User: The target is the cyclin-dependent kinases regulatory subunit from Tremellomycetes.

Target sequence: MSKKTFTAEERRRAIEQFSPKIFYSDRYSDDEWEYRHVILPKQLWKFVPSGVLPEETWRSLGIRQSPGWEMYMRHGPEPHVLLFRRPKDYDLLNPPLSSGARAARRANLQQQLQAQQAH

Starting binder: GDEDLDAIDLSGLSAAEREERLRAIRDAMGPGASQFARMLEMYRENADDPDDPETQAEILRTIGRILRFTMPAAYRFFRDAVRAVLQ

A model of the two together, with the target as the first chain:
């Protein structure tokens, strides 16, 4: 148990304030996987649970990235560095081009444009 | 650990000289220079005393460790830039 406890409201306010400062790396790959790492600003470090985080958990910290990414590791020397991977053929295996997927994709692009205005 | 990272030492340089050296490292990198600059900015904003020479050296070591693990080709450019500029 940490030495300090924070209310859910304190956590939410910090995430709203500092999520724009989250660092998203360029992508890099091997033969099987596409990778990315995310570096959390210091103001969010105390709110990060230990270990490898489930998707709901890391999204709740304000991390915004497209579907298919899984956290698979934490950089041990710098635990605020979260490591993500996605199968390199993800779009082939999860095609976005059905009529419904195209409509959802258009809605997501509209949301991303609005989020860019908020950044 | 890593002898090149451990050898990073900014003591003995003025604040202006350290800023020049950080810029020179960025400029000496090829691939990854933009990401290096973004990582450097983020860690400097995180630091309690971003102008302290040992703090700046530790930021460079942290970036180097992250690059060595995640992007080995970018790490080689970072390492060579550090050698050229600081050694």
């Amino acid at each position: 148990m940490s030495k300090k406890t924070f209310t859910a409201e304190e956590r939410r306010r910090a995430i709203e304030q500092f999520s724009p400062k989250i660092f998203y790396s360029d992508r890099y790959s091997d033969d099987e996987w596409e990778y990315r790492h995310v570096i959390l600003p210091k103001q969010l470090w105390k709110f990060v649970p230990s270990g490898v985080l489930p998707e709901e958990t890391w999204r709740s910290l304000g991390i915004r990235q497209s579907p298919g990414w899984e956290m698979y590791m934490r950089h041990g020397p710098e635990p605020h560095v979260l490591l993500f991977r996605r199968p390199k053929d993800y779009d082939l295996l999860n095609p976005p081009l059905s009529s419904g997927a195209r409509a959802a994709r258009r809605a997501n692009l509209q949301q991303q444009l609005q989020a860019q205005q908020a950044h | 650990g890593d002898e090149d990272l451990d050898a990073i030492d900014l003591s003995g340089l003025s604040a202006a000289e350290r800023e020049e050296r950080l810029r020179a490292i960025r400029d000496a990198m090829g691939p990854g220079a933009s990401q290096f600059a973004r990582m450097l900015e983020m860690y400097r904003e995180n630091a309690d005393d971003p102008d302290d020479p040992e703090t700046q050296a530790e930021i460079l070591r942290t970036i180097g460790r992250i690059l060595r693990f995640t992007m080995p080709a970018a790490y080689r450019f970072f390492r060579d830039a550090v050698r050229a500029v600081l050694q």

Expert: All structures here are computed models, so every effect on binding is a prediction rather than a measurement.

User: What does Y43R do to the starting binder?

Expert: Tyr43, in binder helix 3, rests against target Ile39 and His80 and hydrogen-bonds to that histidine. With arginine, predicted affinity is far lower. No reliable bound arrangement emerges, which suggests that a flexible, charged chain cannot replace the aromatic ring on this partly nonpolar surface.

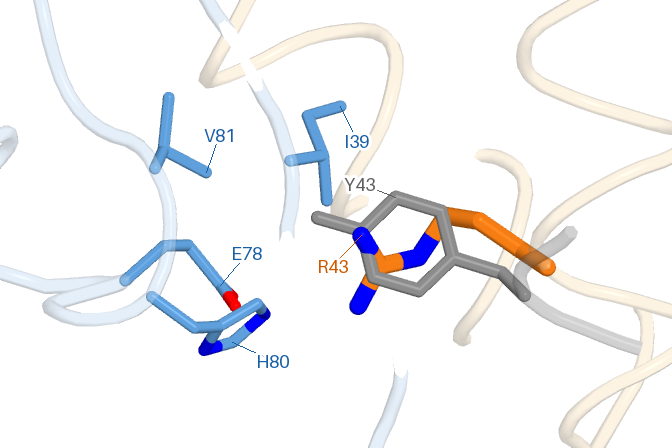
Y43R near target Ile39, Glu78, His80 and Val81, with the old side chain gray, the new one orange and target residues blue. Only one of the repeated predictions is pictured each time, with dashes for its possible hydrogen bonds; only those that persist from model to model count as bonds in the text.

User: What about D48L?

Expert: Asp48, in a binder loop, forms a salt bridge with target Lys42. The variant underperforms in silico. Leucine finds no lasting contact, and binder Asn46 loses its hydrogen bond to the Lys42 backbone. The charge pair probably helps secure this edge of the interface.

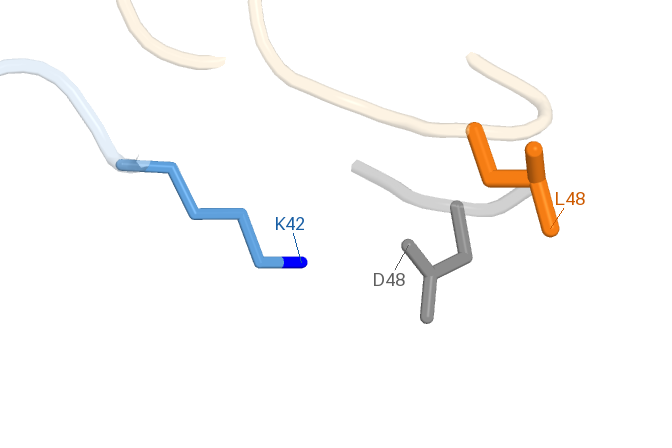
D48L beside target Lys42.

User: How does T70P fare?

Expert: Thr70, in the loop after binder helix 4, touches target Tyr28 and His37. The mutation is expected to enhance affinity, so this variant becomes the baseline for further mutations. Proline meets target Tyr28 and Leu83, while binder Arg65 gains a backbone hydrogen bond to target His75. Some contacts elsewhere disappear, but the rigid, nonpolar ring may settle the loop against the target's strands.

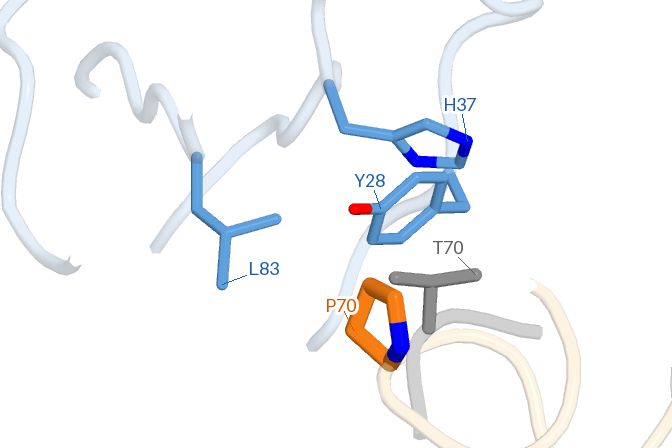
T70P with target Tyr28, His37 and Leu83.

User: Suppose R38V, M39W and E45Y come together.

Expert: All lie in binder helix 3. Arg38 leans on target Phe23, hydrogen-bonds to the Tyr24 backbone and pairs with Asp26. Binder Met39 touches target Phe23 and Ile39, and binder Glu45 pairs with target Lys21. Predicted affinity is far lower than the baseline's, with no dependable docking. Lost salt bridges and a bulky tryptophan could both contribute, but their effects cannot be separated.

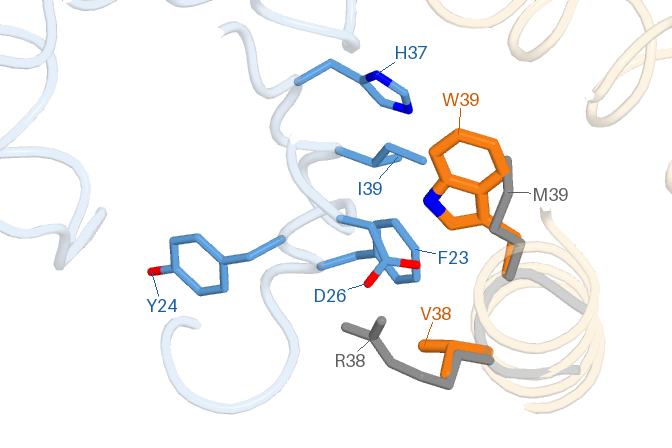
M39W and R38V overlaid on the baseline pose, with target Phe23, Tyr24, Asp26, His37 and Ile39.

User: And N46Y?

Expert: Asn46, in binder helix 3, only grazes target Pro41, Lys42 and Gln43. Tyrosine is expected to reduce affinity. It does lie against Gln43, but a large, stiff ring may be a poor match for that polar neighbor.

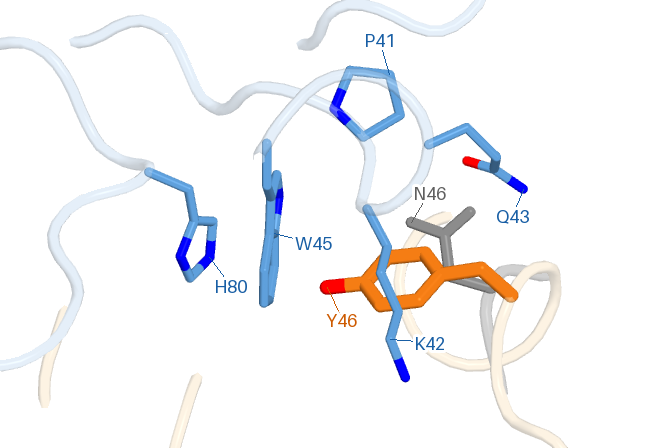
N46Y near target Pro41, Lys42, Gln43, Trp45 and His80.

User: What happens with Q35L, T62R and F69S?

Expert: Binder Gln35, in helix 3, touches target Phe23 and hydrogen-bonds to the Asp26 backbone. In binder helix 4, Thr62 meets target Glu78, while Phe69 covers target Met73 and Leu83 and bonds through its backbone to His75. The variant underperforms badly in silico and has no convincing bound structure. Losing a hydrogen-bonding amide and an aromatic ring is a plausible cause, though no mutation is isolated.

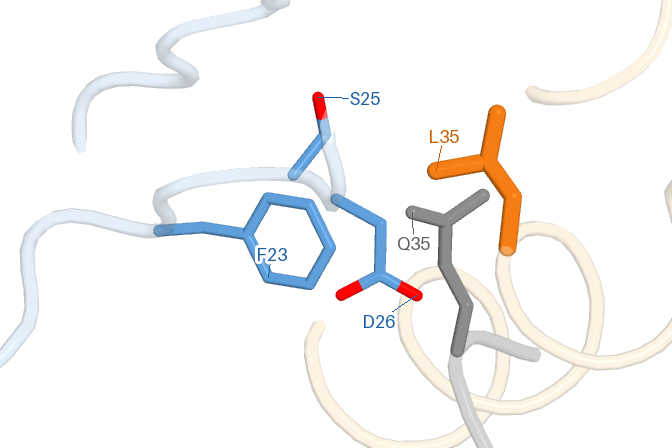
Q35L beside target Phe23, Ser25 and Asp26.

User: How about M39L?

Expert: Met39, in binder helix 3, spans target Phe23 and Ile39. Predicted affinity is much lower with leucine. It reaches only Phe23, and binder Met42 loses touch with target Pro41. Both side chains are hydrophobic, so methionine's reach and unbranched shape seem to matter.

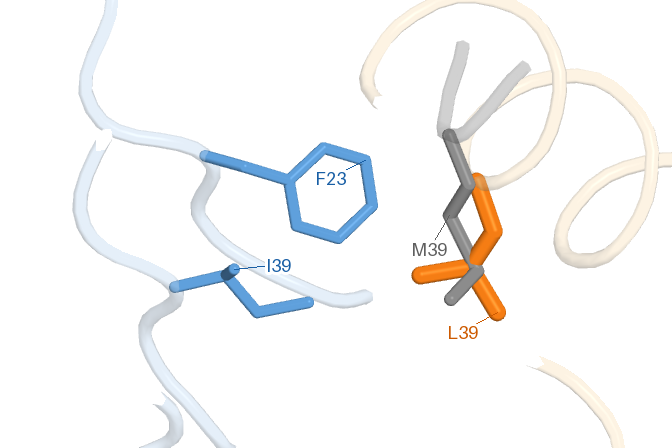
M39L with target Phe23 and Ile39.

User: What do M42F, F69L and M71Y do together?

Expert: Binder Met42, in helix 3, contacts target Phe23, Ile39, Leu40 and Pro41. Binder Phe69 engages target Met73, Leu83 and His75, and Met71, in the following loop, touches target Tyr28 and His37. The combination underperforms the baseline in silico. The new phenylalanine keeps its predecessor's partners except Leu40, and the tyrosine adds a hydrogen bond to the target Asp26 backbone. The leucine, however, touches only His75. Leaving Met73 and Leu83 may outweigh the gains, although the effects are entangled.

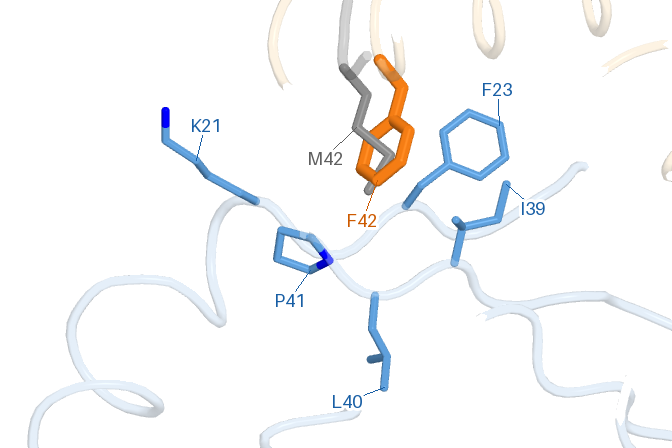
M42F among target Lys21, Phe23, Ile39, Leu40 and Pro41.

User: What about R38A alone?

Expert: Arg38 links binder helix 3 to target Phe23, the Tyr24 backbone and Asp26. Alanine is expected to reduce affinity sharply. It still touches Phe23 but makes neither the hydrogen bond nor the salt bridge, and some packing elsewhere is lost. Arginine's charged tip likely anchors the helix to this target loop.

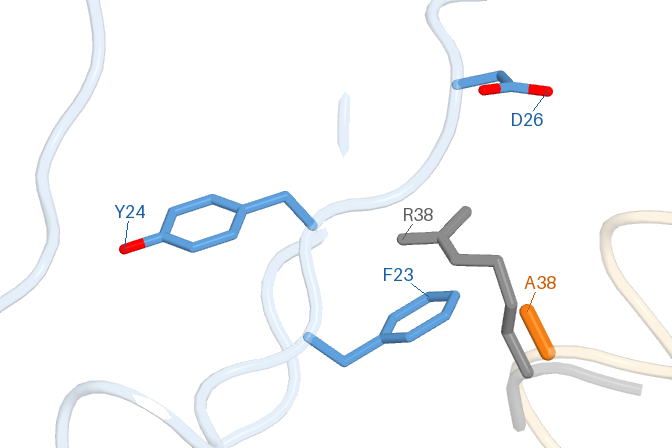
R38A beside target Phe23, Tyr24 and Asp26.

User: And I66N?

Expert: Ile66, in binder helix 4, nestles against target Ile39, Glu78 and Val81. The variant underperforms by a wide margin in silico and cannot be placed reliably on the target. A polar amide probably pays a price for shedding water in this largely hydrophobic spot.

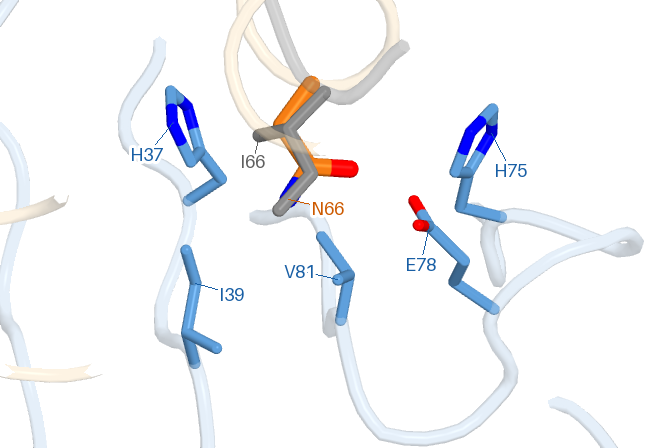
I66N among target His37, Ile39, His75, Glu78 and Val81.

User: How does N46Q compare?

Expert: Binder Asn46 makes only glancing contact with target Pro41, Lys42 and Gln43. Predicted affinity is higher with glutamine, so N46Q joins T70P in the baseline. Glutamine lies against Lys42 and hydrogen-bonds to its backbone, and binder Asp48 regains its salt bridge to that lysine. The extra methylene apparently brings the amide within reach.

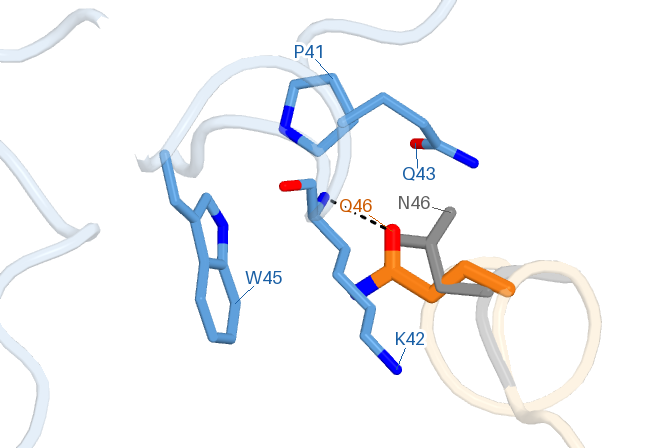
N46Q near target Pro41, Lys42, Gln43 and Trp45.

User: What does E45D do?

Expert: In this baseline, Glu45 of binder helix 3 just brushes target Lys21. Predicted affinity is essentially unchanged, and the baseline keeps glutamate. The shorter aspartate has no persistent contact, but there seems to be little to lose.

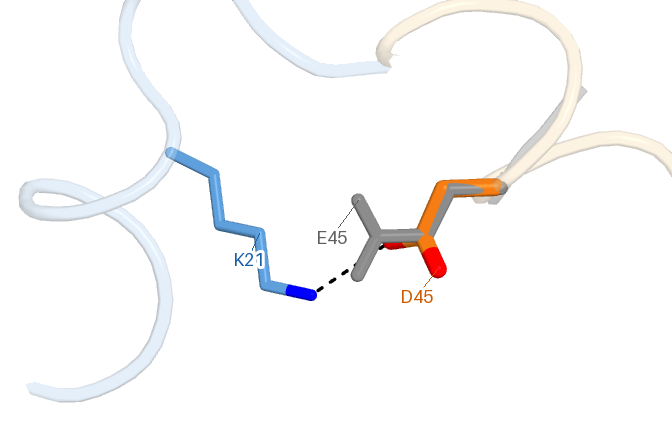
E45D beside target Lys21.

User: And Q46W?

Expert: Binder Gln46 holds target Lys42 through packing and a hydrogen bond to its backbone. Tryptophan is expected to reduce affinity greatly. It spreads over target Ile39, Leu40, Pro41 and Trp45, yet the hydrogen bond and binder Asp48's salt bridge both vanish. Broader packing apparently cannot replace those polar interactions.

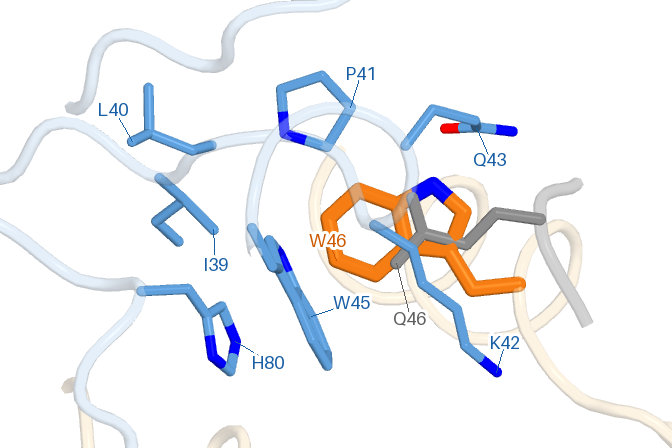
Q46W among target Ile39, Leu40, Pro41, Lys42 and Trp45.

User: What if R38I, Q46W and F69P are combined?

Expert: Binder Arg38 engages target Phe23, Tyr24 and Asp26, binder Gln46 holds target Lys42, and binder Phe69 covers target Met73 and Leu83. Predicted affinity is far lower, and no trustworthy complex emerges. Q46W is already unfavorable alone, while removing arginine's charge and putting proline into helix 4 may add to the cost.

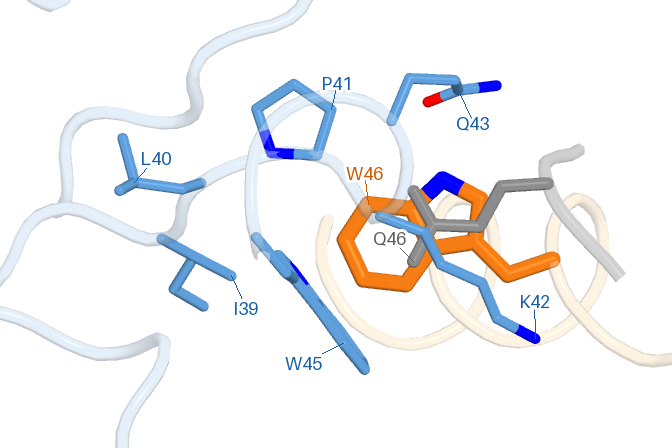
Q46W with target Ile39, Leu40, Pro41, Lys42, Gln43 and Trp45.

User: How about R38L, Y43Q and R65K?

Expert: Binder Arg38 grips the target loop around Asp26, and binder Tyr43 hydrogen-bonds to target His80. Arg65, in binder helix 4, touches target Pro77, pairs with Glu78 and bonds through its backbone to His75. In silico, the variant underperforms heavily, with no well-defined binding mode. The earlier single mutations at 38 and 43 make those positions likely contributors; lysine's own effect is unknown.

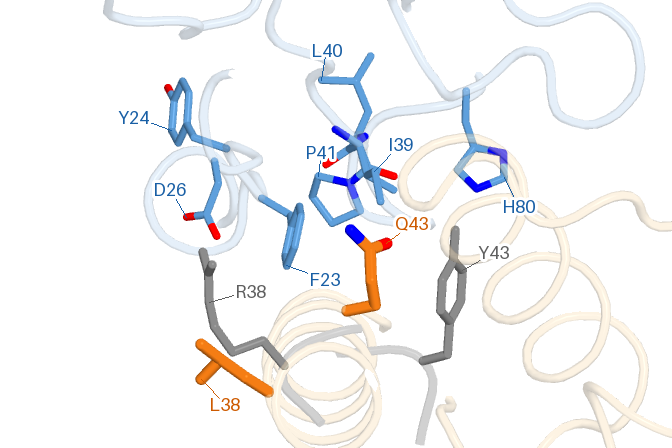
R38L and Y43Q overlaid on the baseline pose, with target Phe23, Tyr24, Asp26, Ile39 and His80.

User: What happens with T62K?

Expert: Thr62, in binder helix 4, sits against target Glu78. Lysine is expected to reduce affinity. It keeps that contact and even adds a salt bridge to Glu78, so the contacts do not explain the result.

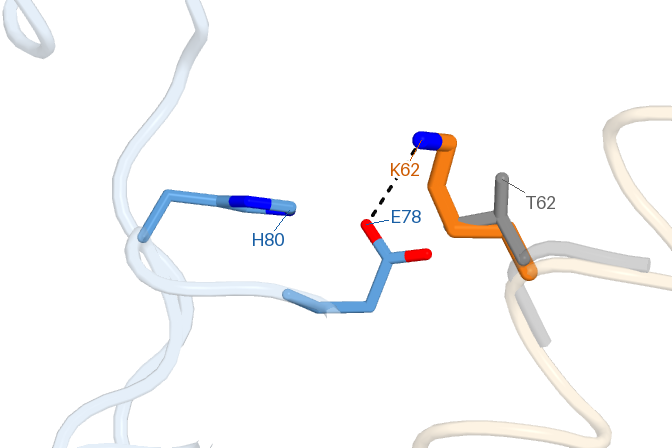
T62K near target Glu78 and His80.

User: And F69Q?

Expert: Phe69, in binder helix 4, lies over target Met73 and Leu83. With glutamine, predicted affinity is much lower. The amide hydrogen-bonds to target His75 and the Gly76 backbone but leaves the hydrophobic pair, and binder Asp48 loses its salt bridge. Nonpolar coverage appears to be worth more here than new hydrogen bonds.

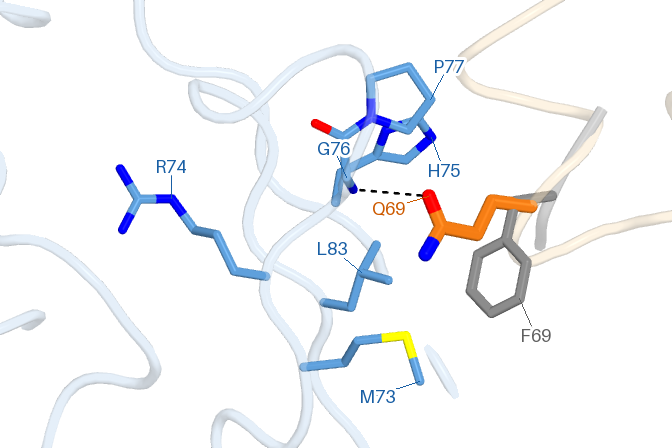
F69Q among target Met73, His75, Gly76 and Leu83.

User: What about A15R, G32N and M42F?

Expert: Binder Ala15, in helix 2, and Gly32, in a loop, have no regular target partners, while binder Met42 touches target Phe23, Ile39 and Pro41. The variant outperforms the baseline in silico, and all three mutations are kept. Arg15 and Asn32 make no stable contact either. Phe42 retains methionine's partners, and binder Gln46 gains contact with target Pro41. The ring may fill this patch more snugly, but M42F never appears alone and also occurs in an underperforming combination, so the credit is uncertain.

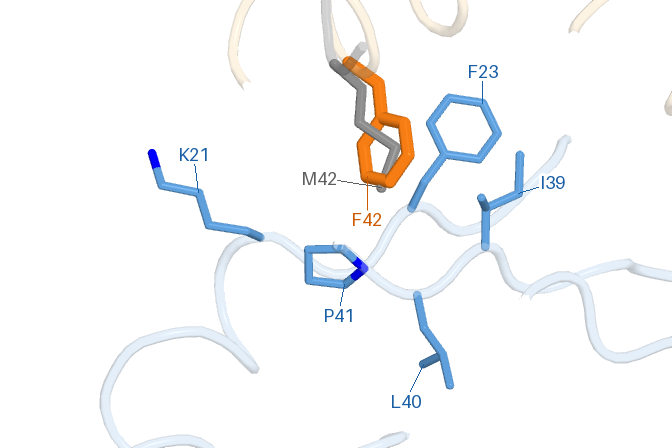
M42F with target Lys21, Phe23, Ile39, Leu40 and Pro41.

User: Which design is best overall?

Expert: The one carrying A15R, G32N, M42F, N46Q and T70P. Its predicted affinity is far higher than the starting binder's, and its interface is modeled with confidence.

Final binder: GDEDLDAIDLSGLSRAEREERLRAIRDAMGPNASQFARMLEFYREQADDPDDPETQAEILRTIGRILRFPMPAAYRFFRDAVRAVLQ

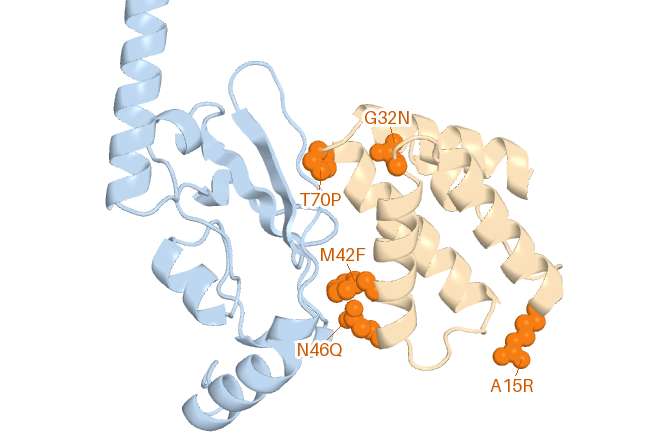
The whole final complex, with the target pale blue, the binder pale orange and side chains that differ from the start as orange spheres.

User: What does this target want from a binder?

Expert: The predictions favor a closely fitted hydrophobic center, presented by binder helices 3 and 4 and the following loop. That means flexible Met39 against target Phe23, phenylalanine or methionine at 42 over target Phe23, Ile39 and Pro41, and nonpolar Ile66 against target Val81. They also favor binder Phe69 over target Met73 and Leu83, and binder Pro70 beside target Tyr28.

Around that center, they favor polar groups with suitable reach: binder Arg38 for target Asp26 and the Tyr24 backbone, binder Tyr43 for target His80, and binder Gln46 and Asp48 for target Lys42. Binder position 45 accepts either acidic residue.

On the binder, the predictions argue against polar amides at 66 or 69, large aromatics at 46, truncation at 38, leucine at 39 or 48, and arginine at 43. They also disfavor lysine at 62, despite the salt bridge it adds.